Side-chain swaps in a minibinder against an elongation factor EFG domain-containing protein

A phenylalanine in a loop of the target, ringed by binder side chains in the starting model, was the most distinctive residue of the site. The target was an elongation factor EFG domain-containing protein from Ecdysozoa, possibly a single domain of it, and the binder was an 83-residue, two-helix minibinder. All structures were computed, and the effect of each swap was judged from those predictions, with nothing measured.

Target sequence: MGKWQVLEPIMNVEVSCPSEYQGELIGQVSRRNGVLISTDDSNNWFTINAEVPLNDMFGFATELRSSTQGKGDYTMEYCRYSPARADLTQHLIEQYNQQLEANRLMKKKNK

Starting binder sequence: HHHHDEEELEEEIEIVILNQDYYQRQQQQQLNRLRRLLREAKKSGASPEEIRRIEAEIAEYESLLQMMPRIHEEKMKRIREQQ

Computed backbone of the complex, before any changes:
Amino acid sequence: MGKWQVLEPIMNVEVSCPSEYQGELIGQVSRRNGVLISTDDSNNWFTINAEVPLNDMFGFATELRSSTQGKGDYTMEYCRYSPARADLTQHLIEQYNQQLEANRLMKKKNK
Amino acid sequence: HHHHDEEELEEEIEIVILNQDYYQRQQQQQLNRLRRLLREAKKSGASPEEIRRIEAEIAEYESLLQMMPRIHEEKMKRIREQQ
């Protein structure tokens, strides 16, 4: 469909940990398709402010706690909807089209 | 002359609905997997610390899955108000 716009919710995430774990935090945020807004490193504490898709936040608390020896913490708030990445968009459009075709076949059999 | 607004509203509504279904199905599958993992860990005699860790991840998934409908409903209200 040429006029489809697939959107996904984006979360504003603030993550902190002792500075010795900063590489771990940056890596985790990057792997979750996060966009770094700012960082702060003071008093041996490292804090990231990032925007991360909600779908990519699942499991983050457990990974953060495990990789920081339980010392990392985070908060998040809904920010906005934004266009989904192209690969996700294509996948969702294909799933939707498959569902429409299945519904057409079911209606044809019942008539 | 121009009926641009009507077509844009229809596209936005379809997009939001599809996006919610995708998120809910994907993360519900992961939550079901975590619940199975918890049962197996209890049967195998996993430590209380491992049990609590799995339970915490389940609670995270449940909290996020409860949040998704609220965010979606807020977006749908904005779309309907623009119609």

The binder's first helix ran past the target's N-terminal residues to N55, and its second crossed the target's F58 loop and the strands bearing M76, Y78 and Y81. Every swap refers to the binder, and each variant was built on and compared with the best design so far.

The first variant was L65F/I71K, both on the second helix. L65 had rested against target F58, and I71 against target M11, Y78 and Y81. Predicted affinity was far lower, and no reliable binding pose emerged. Lysine may have brought a charge into a largely nonpolar patch, or phenylalanine may have crowded F58; the two effects could not be separated.

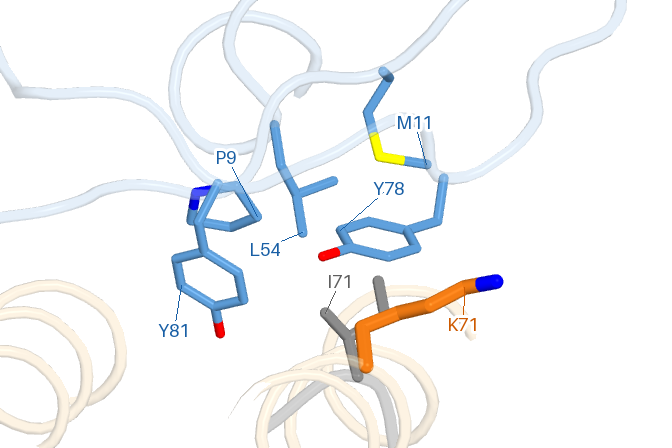
I71K near target P9, M11, Y78 and Y81, with the old side chain in gray, the new one in orange and target residues in blue. Only one of the repeated predictions is pictured each time, with dashes for its possible hydrogen bonds; a bond that most other predictions lack is treated as absent in the text.

Y23K/Q26V/E57L altered both helices. Y23 had hydrogen-bonded to target E8 and lain against P9 and N55, Q26 had hydrogen-bonded to target N55, and E57 had touched target T62. This was a much poorer predicted binder, with no dependable placement on the target. Lysine could in principle pair with E8, but it lacks a ring's flat packing surface, and valine's side chain cannot hydrogen-bond. Either loss may have contributed.

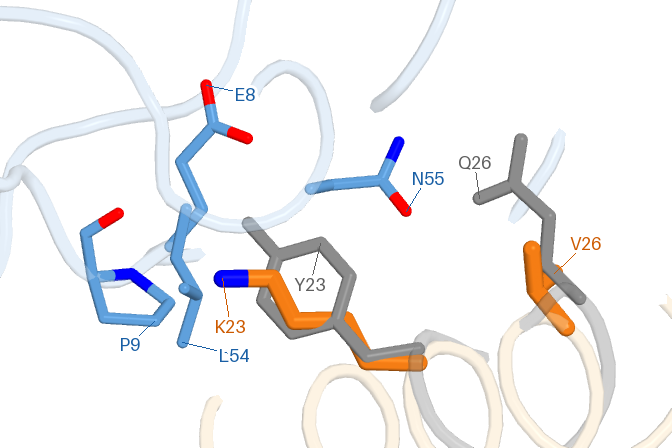
Y23K and Q26V beside target E8, P9, L54 and N55.

Y23R/L64Q replaced the same tyrosine along with a second-helix leucine that sat against target F58 and M76. It ranked far lower, and its pose was uncertain. A positive charge near target E8 was not enough to sustain this variant, and glutamine plausibly fitted badly between two hydrophobic target side chains.

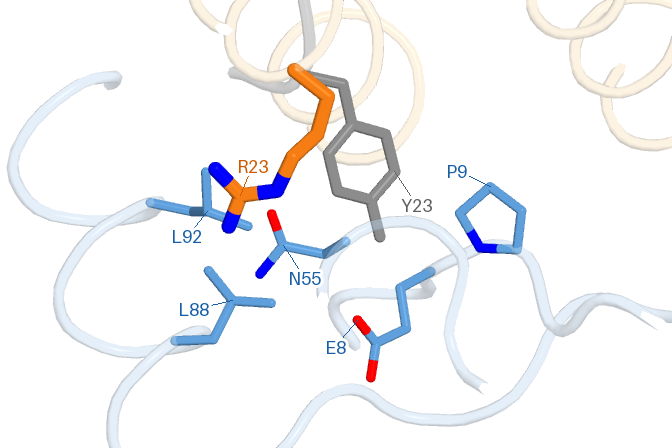
Y23R with target E8, P9, N55, L88 and L92.

Next came N19D/M67N/H72R. On the first helix, N19 had hydrogen-bonded to the backbone of target L7 and touched E8. On the second, M67 had met target M76, while H72 only grazed target Y81. The swaps were predicted to destabilize the complex severely, leaving no clear pose. Aspartate would put a negative charge near target E8, and asparagine would shorten a nonpolar contact and make it polar. Both were possible causes.

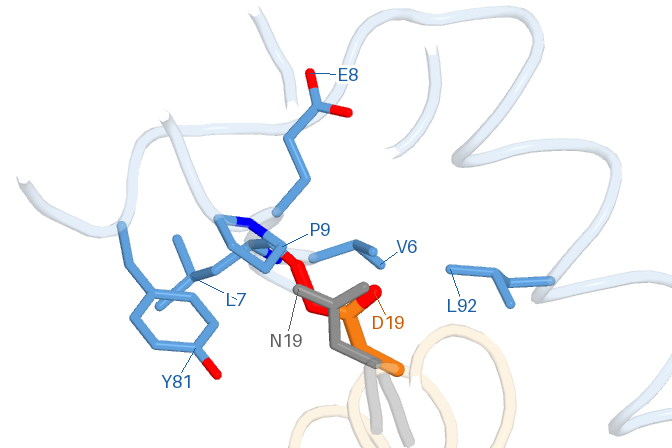
N19D among target V6, L7, E8, P9 and L92.

In E11Q/Q27G, both swaps lay on the first helix. E11 had touched target K3, while Q27 had hydrogen-bonded to both the backbone and side chain of target N55 and leaned on F58. The result was a large predicted loss, without a trustworthy pose. Glycine removes the amide that made those bonds and also tends to weaken helices, which made it the likelier cause, though it was not tested alone.

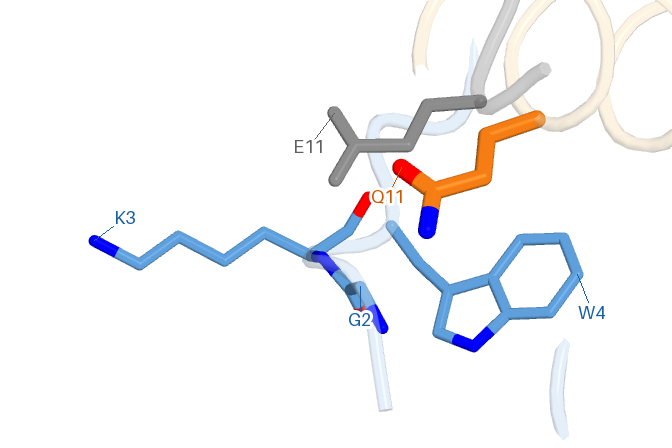
E11Q next to target G2, K3 and W4.

Q27G/L64A shortened two side chains flanking target F58, one of which had also bonded to target N55 while the other reached target M76. Predicted affinity fell steeply, and the binder could not be placed with confidence. The pair probably left F58 with too little to pack against, besides giving up the hydrogen bonds.

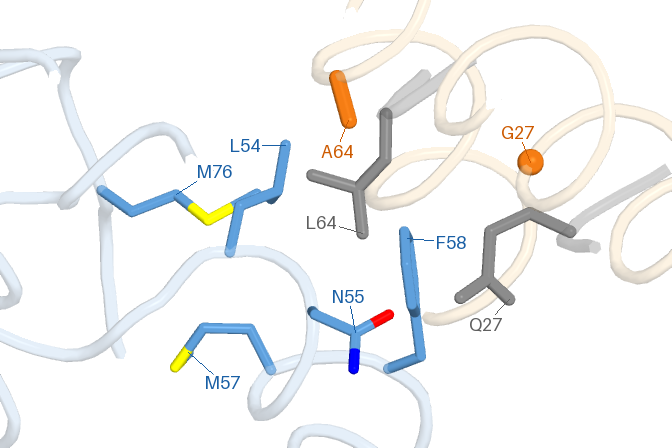
L64A and Q27G around target L54, N55, M57, F58 and M76.

E60Y/L65W introduced two aromatic rings on the second helix. E60 had hydrogen-bonded to the backbone of target G59, F60 and A61, and L65 had contacted target F58. The variant ranked far lower and gave no credible pose. A carboxylate is well suited to accepting bonds from consecutive backbone NH groups where a loop enters a helix, an arrangement tyrosine could hardly reproduce. Tryptophan may also have been too bulky beside F58.

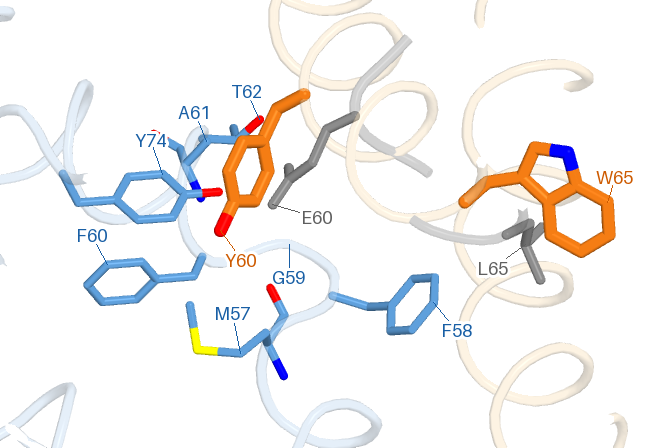
E60Y and L65W by target F58, G59, F60, A61 and T62.

I15M/I71L exchanged one hydrophobic residue on each helix for another. I15 had lain along target W4, Q5, V6 and L7, and I71 against target M11, Y78 and Y81. This was a better predicted binder and became the best design so far. M15 contacted target W4 and V6. L71 kept Y78 and Y81 but touched P9 in place of M11, and the neighboring binder residue H72 gained a backbone hydrogen bond with target Y81. Both swaps preserved nonpolar character while removing a branch close to the backbone, which may have let the helices settle more comfortably.

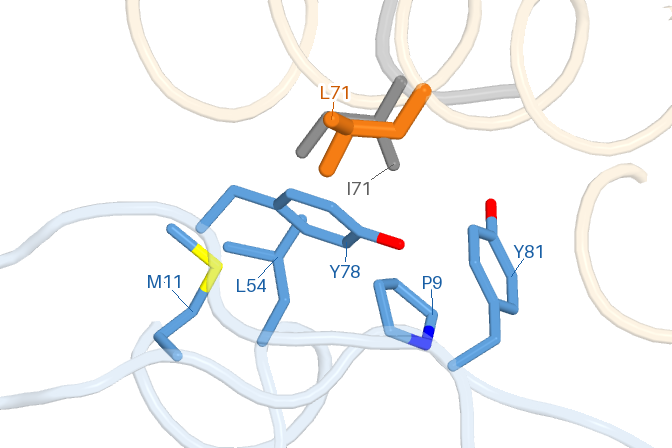
I71L with target P9, M11, L54, Y78 and Y81.

N19A/Q66A placed an alanine in each helix. In the updated model, N19 had touched target V6 and L92 and still bonded to the L7 backbone, whereas Q66 had no consistent partner. Predicted affinity was higher, and both swaps were carried forward. A19 only brushed target V6, L7 and L92, and A66 made no lasting contact, so the contacts did not explain the gain. Alanine's strong preference for helices may have helped. The N19 hydrogen bond was evidently dispensable.

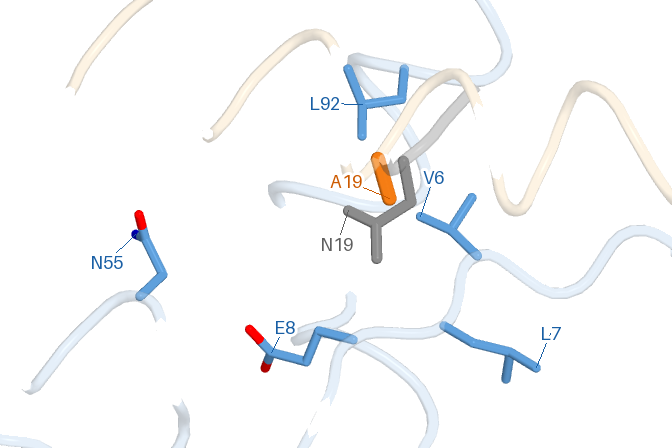
N19A near target V6, L7, E8, N55 and L92.

E11H/Y22H/Y23H put three histidines on the first helix. By then E11 had been lying against target W4 and Y96, and Y22 against target L88 and L92. Y23 had bonded to target E8 and also touched N55 and L88. The combination gave a predicted gain and was retained. H11 kept W4, H22 made only marginal contact with L88, and H23 stayed against E8, N55 and L88 without the hydrogen bond. A smaller ring thus appeared sufficient at position 23, but the contacts offered no clear reason for the improvement, and no single histidine could be credited.

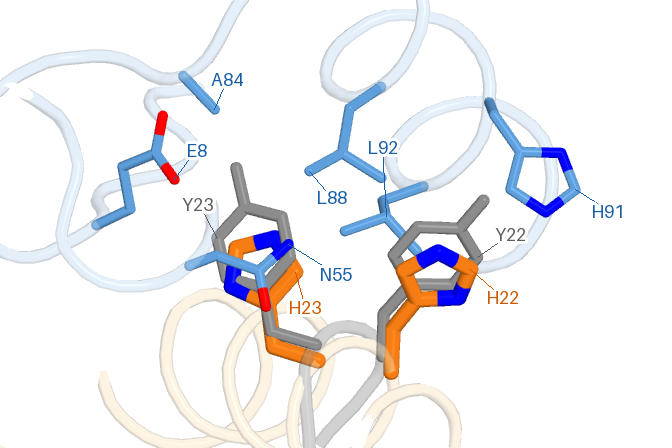
Y23H and Y22H facing target E8, N55, L88, H91 and L92.

E14L/V16I/L64G followed. On the first helix, E14 had hydrogen-bonded to target Y96 and V16 had no regular contact; on the second, L64 had nestled against target M57, F58 and M76. The variant was predicted to destabilize the complex greatly, and no reliable pose was found. Glycine would leave a gap in the hydrophobic center of the interface, and leucine at position 14 could not keep the bond to Y96.

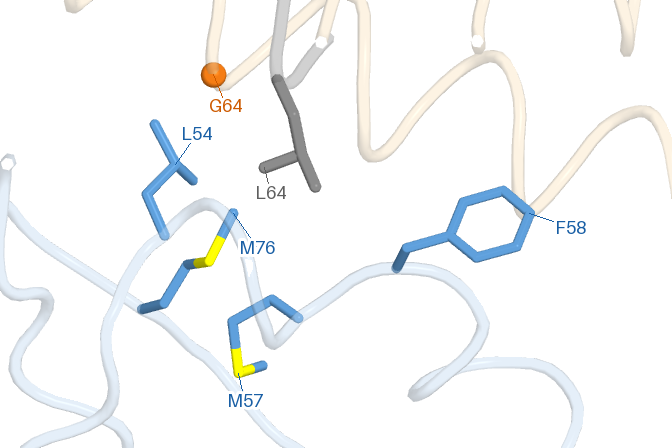
L64G beside target L54, M57, F58 and M76.

R52A/E57L changed two charged residues of the second helix. R52 had no persistent contact with the target, and E57 had touched target T62. It was a far poorer predicted binder whose pose could not be established. So little direct contact was at stake that the interface alone did not account for the size of the loss.

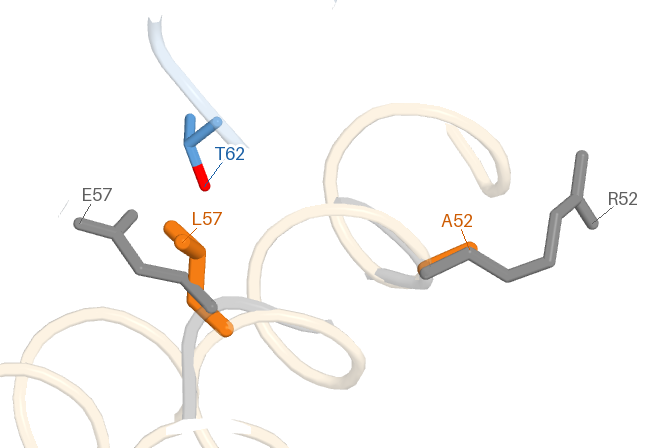
E57L and R52A, with target T62.

H2N/E57L paired the same swap beside target T62 with one near the binder's N-terminus, where H2 had no stable partner. Predicted affinity was essentially unchanged, and the variant was not adopted. L57 still touched target T62 and N2 remained uninvolved. Elsewhere, binder M15 picked up target Y96 and binder M68 lost target N55. Leucine could therefore be tolerated at position 57. The previous loss may have come from R52A or from that pairing, perhaps through an effect on the binder's own structure.

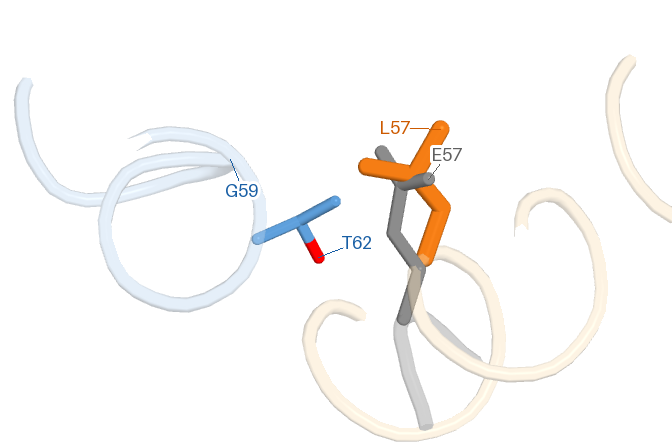
E57L next to target G59 and T62.

In H23S/L64I, the histidine had packed against target E8, N55 and L88, and the leucine against target M57, F58 and M76. The pair produced a large predicted loss and no convincing pose. Serine gave up the ring at position 23, while isoleucine kept the size and hydrophobicity of leucine but changed its shape. The F58 patch may be selective about branching, although the serine could equally have been responsible.

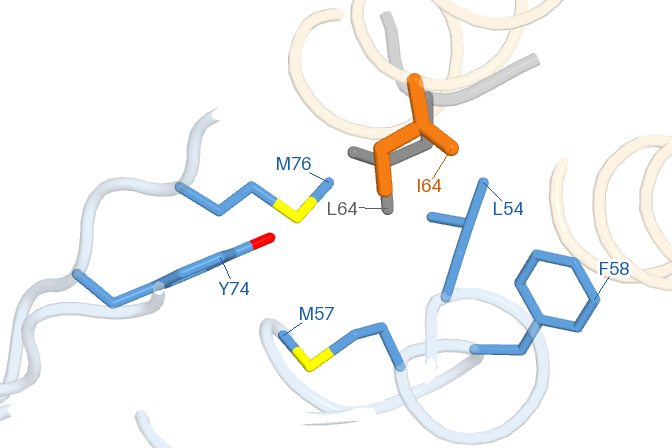
L64I among target L54, M57, F58, Y74 and M76.

M67F/K77A/Q82M was confined to the second helix. M67 had reached target M11, L54 and M76, while K77 and Q82 had no steady partners. It ranked far lower, with the binder's position left uncertain. A rigid ring may not have fitted the space that flexible methionine occupied, though indirect effects of the other two swaps could not be excluded.

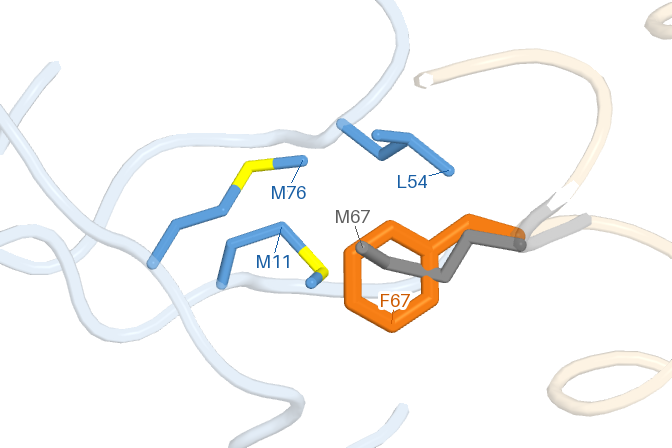
M67F with target M11, L54 and M76.

V16I/Q27A/E57L combined a position lacking regular contact, the glutamine that had bonded to target N55 and touched F58, and the glutamate beside target T62. Predicted affinity was much lower. The binder shifted, leaving A27 just grazing target L54, L57 against target Y74, and I16 still without a partner. Binder H23 lost target N55 and binder E60 lost target G59. New contacts, from binder H11 to target Y96 and L100 and from binder M15 to target L92, did not compensate. Since E57L had been tolerated once, losing the Q27 hydrogen bonds was the most plausible cause, in line with both Q27G variants, although V16I was never isolated.

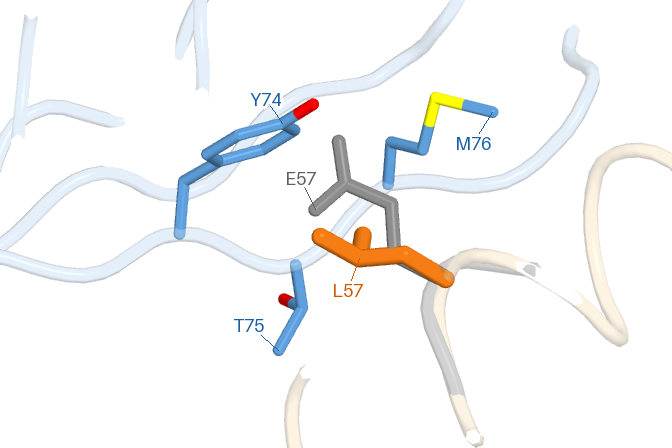
E57L near target Y74, T75 and M76.

The best design overall carried E11H/I15M/N19A/Y22H/Y23H/Q66A/I71L. It ranked far higher than the starting design, and its interface was predicted with confidence.

Final binder sequence: HHHHDEEELEHEIEMVILAQDHHQRQQQQQLNRLRRLLREAKKSGASPEEIRRIEAEIAEYESLLAMMPRLHEEKMKRIREQQ

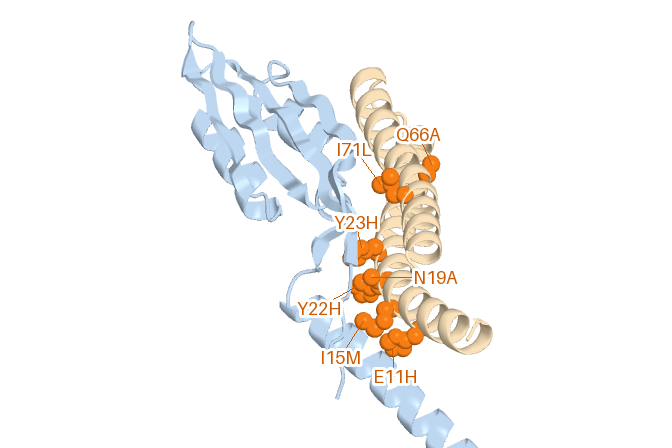
The whole final complex, with the target in pale blue, the binder in pale orange and side chains that differ from the start as orange spheres.

Because the swaps were always made in groups, the preferences of individual positions remained inferences. The predictions favored a hydrophobic cluster around target L54, M57, F58 and M76, supplied by binder Y61, L64, L65, M67 and M68. They favored keeping two polar anchors beside it: binder Q27, bonded to target N55, and binder E60, bonded to the target backbone from G59 to A61. Toward the edges, they favored methionine at binder position 15 against target W4 and V6, and leucine at 71 against target P9, Y78 and Y81. A small residue suited position 19, and a ring such as histidine suited position 23 against target E8, N55 and L88. Binder H11 on target W4, and binder E14 and L18 on target Y96, extended the interface.

The predictions disfavored variants that replaced L64, put aromatic bulk at 65 or 67, or removed either polar anchor. The same held for those that made 67 polar, placed a charge at 19 or 71, or gave up the ring at 23. Overall, they favored closely fitting nonpolar side chains around target F58, with the hydrogen bonds on either side of it left intact.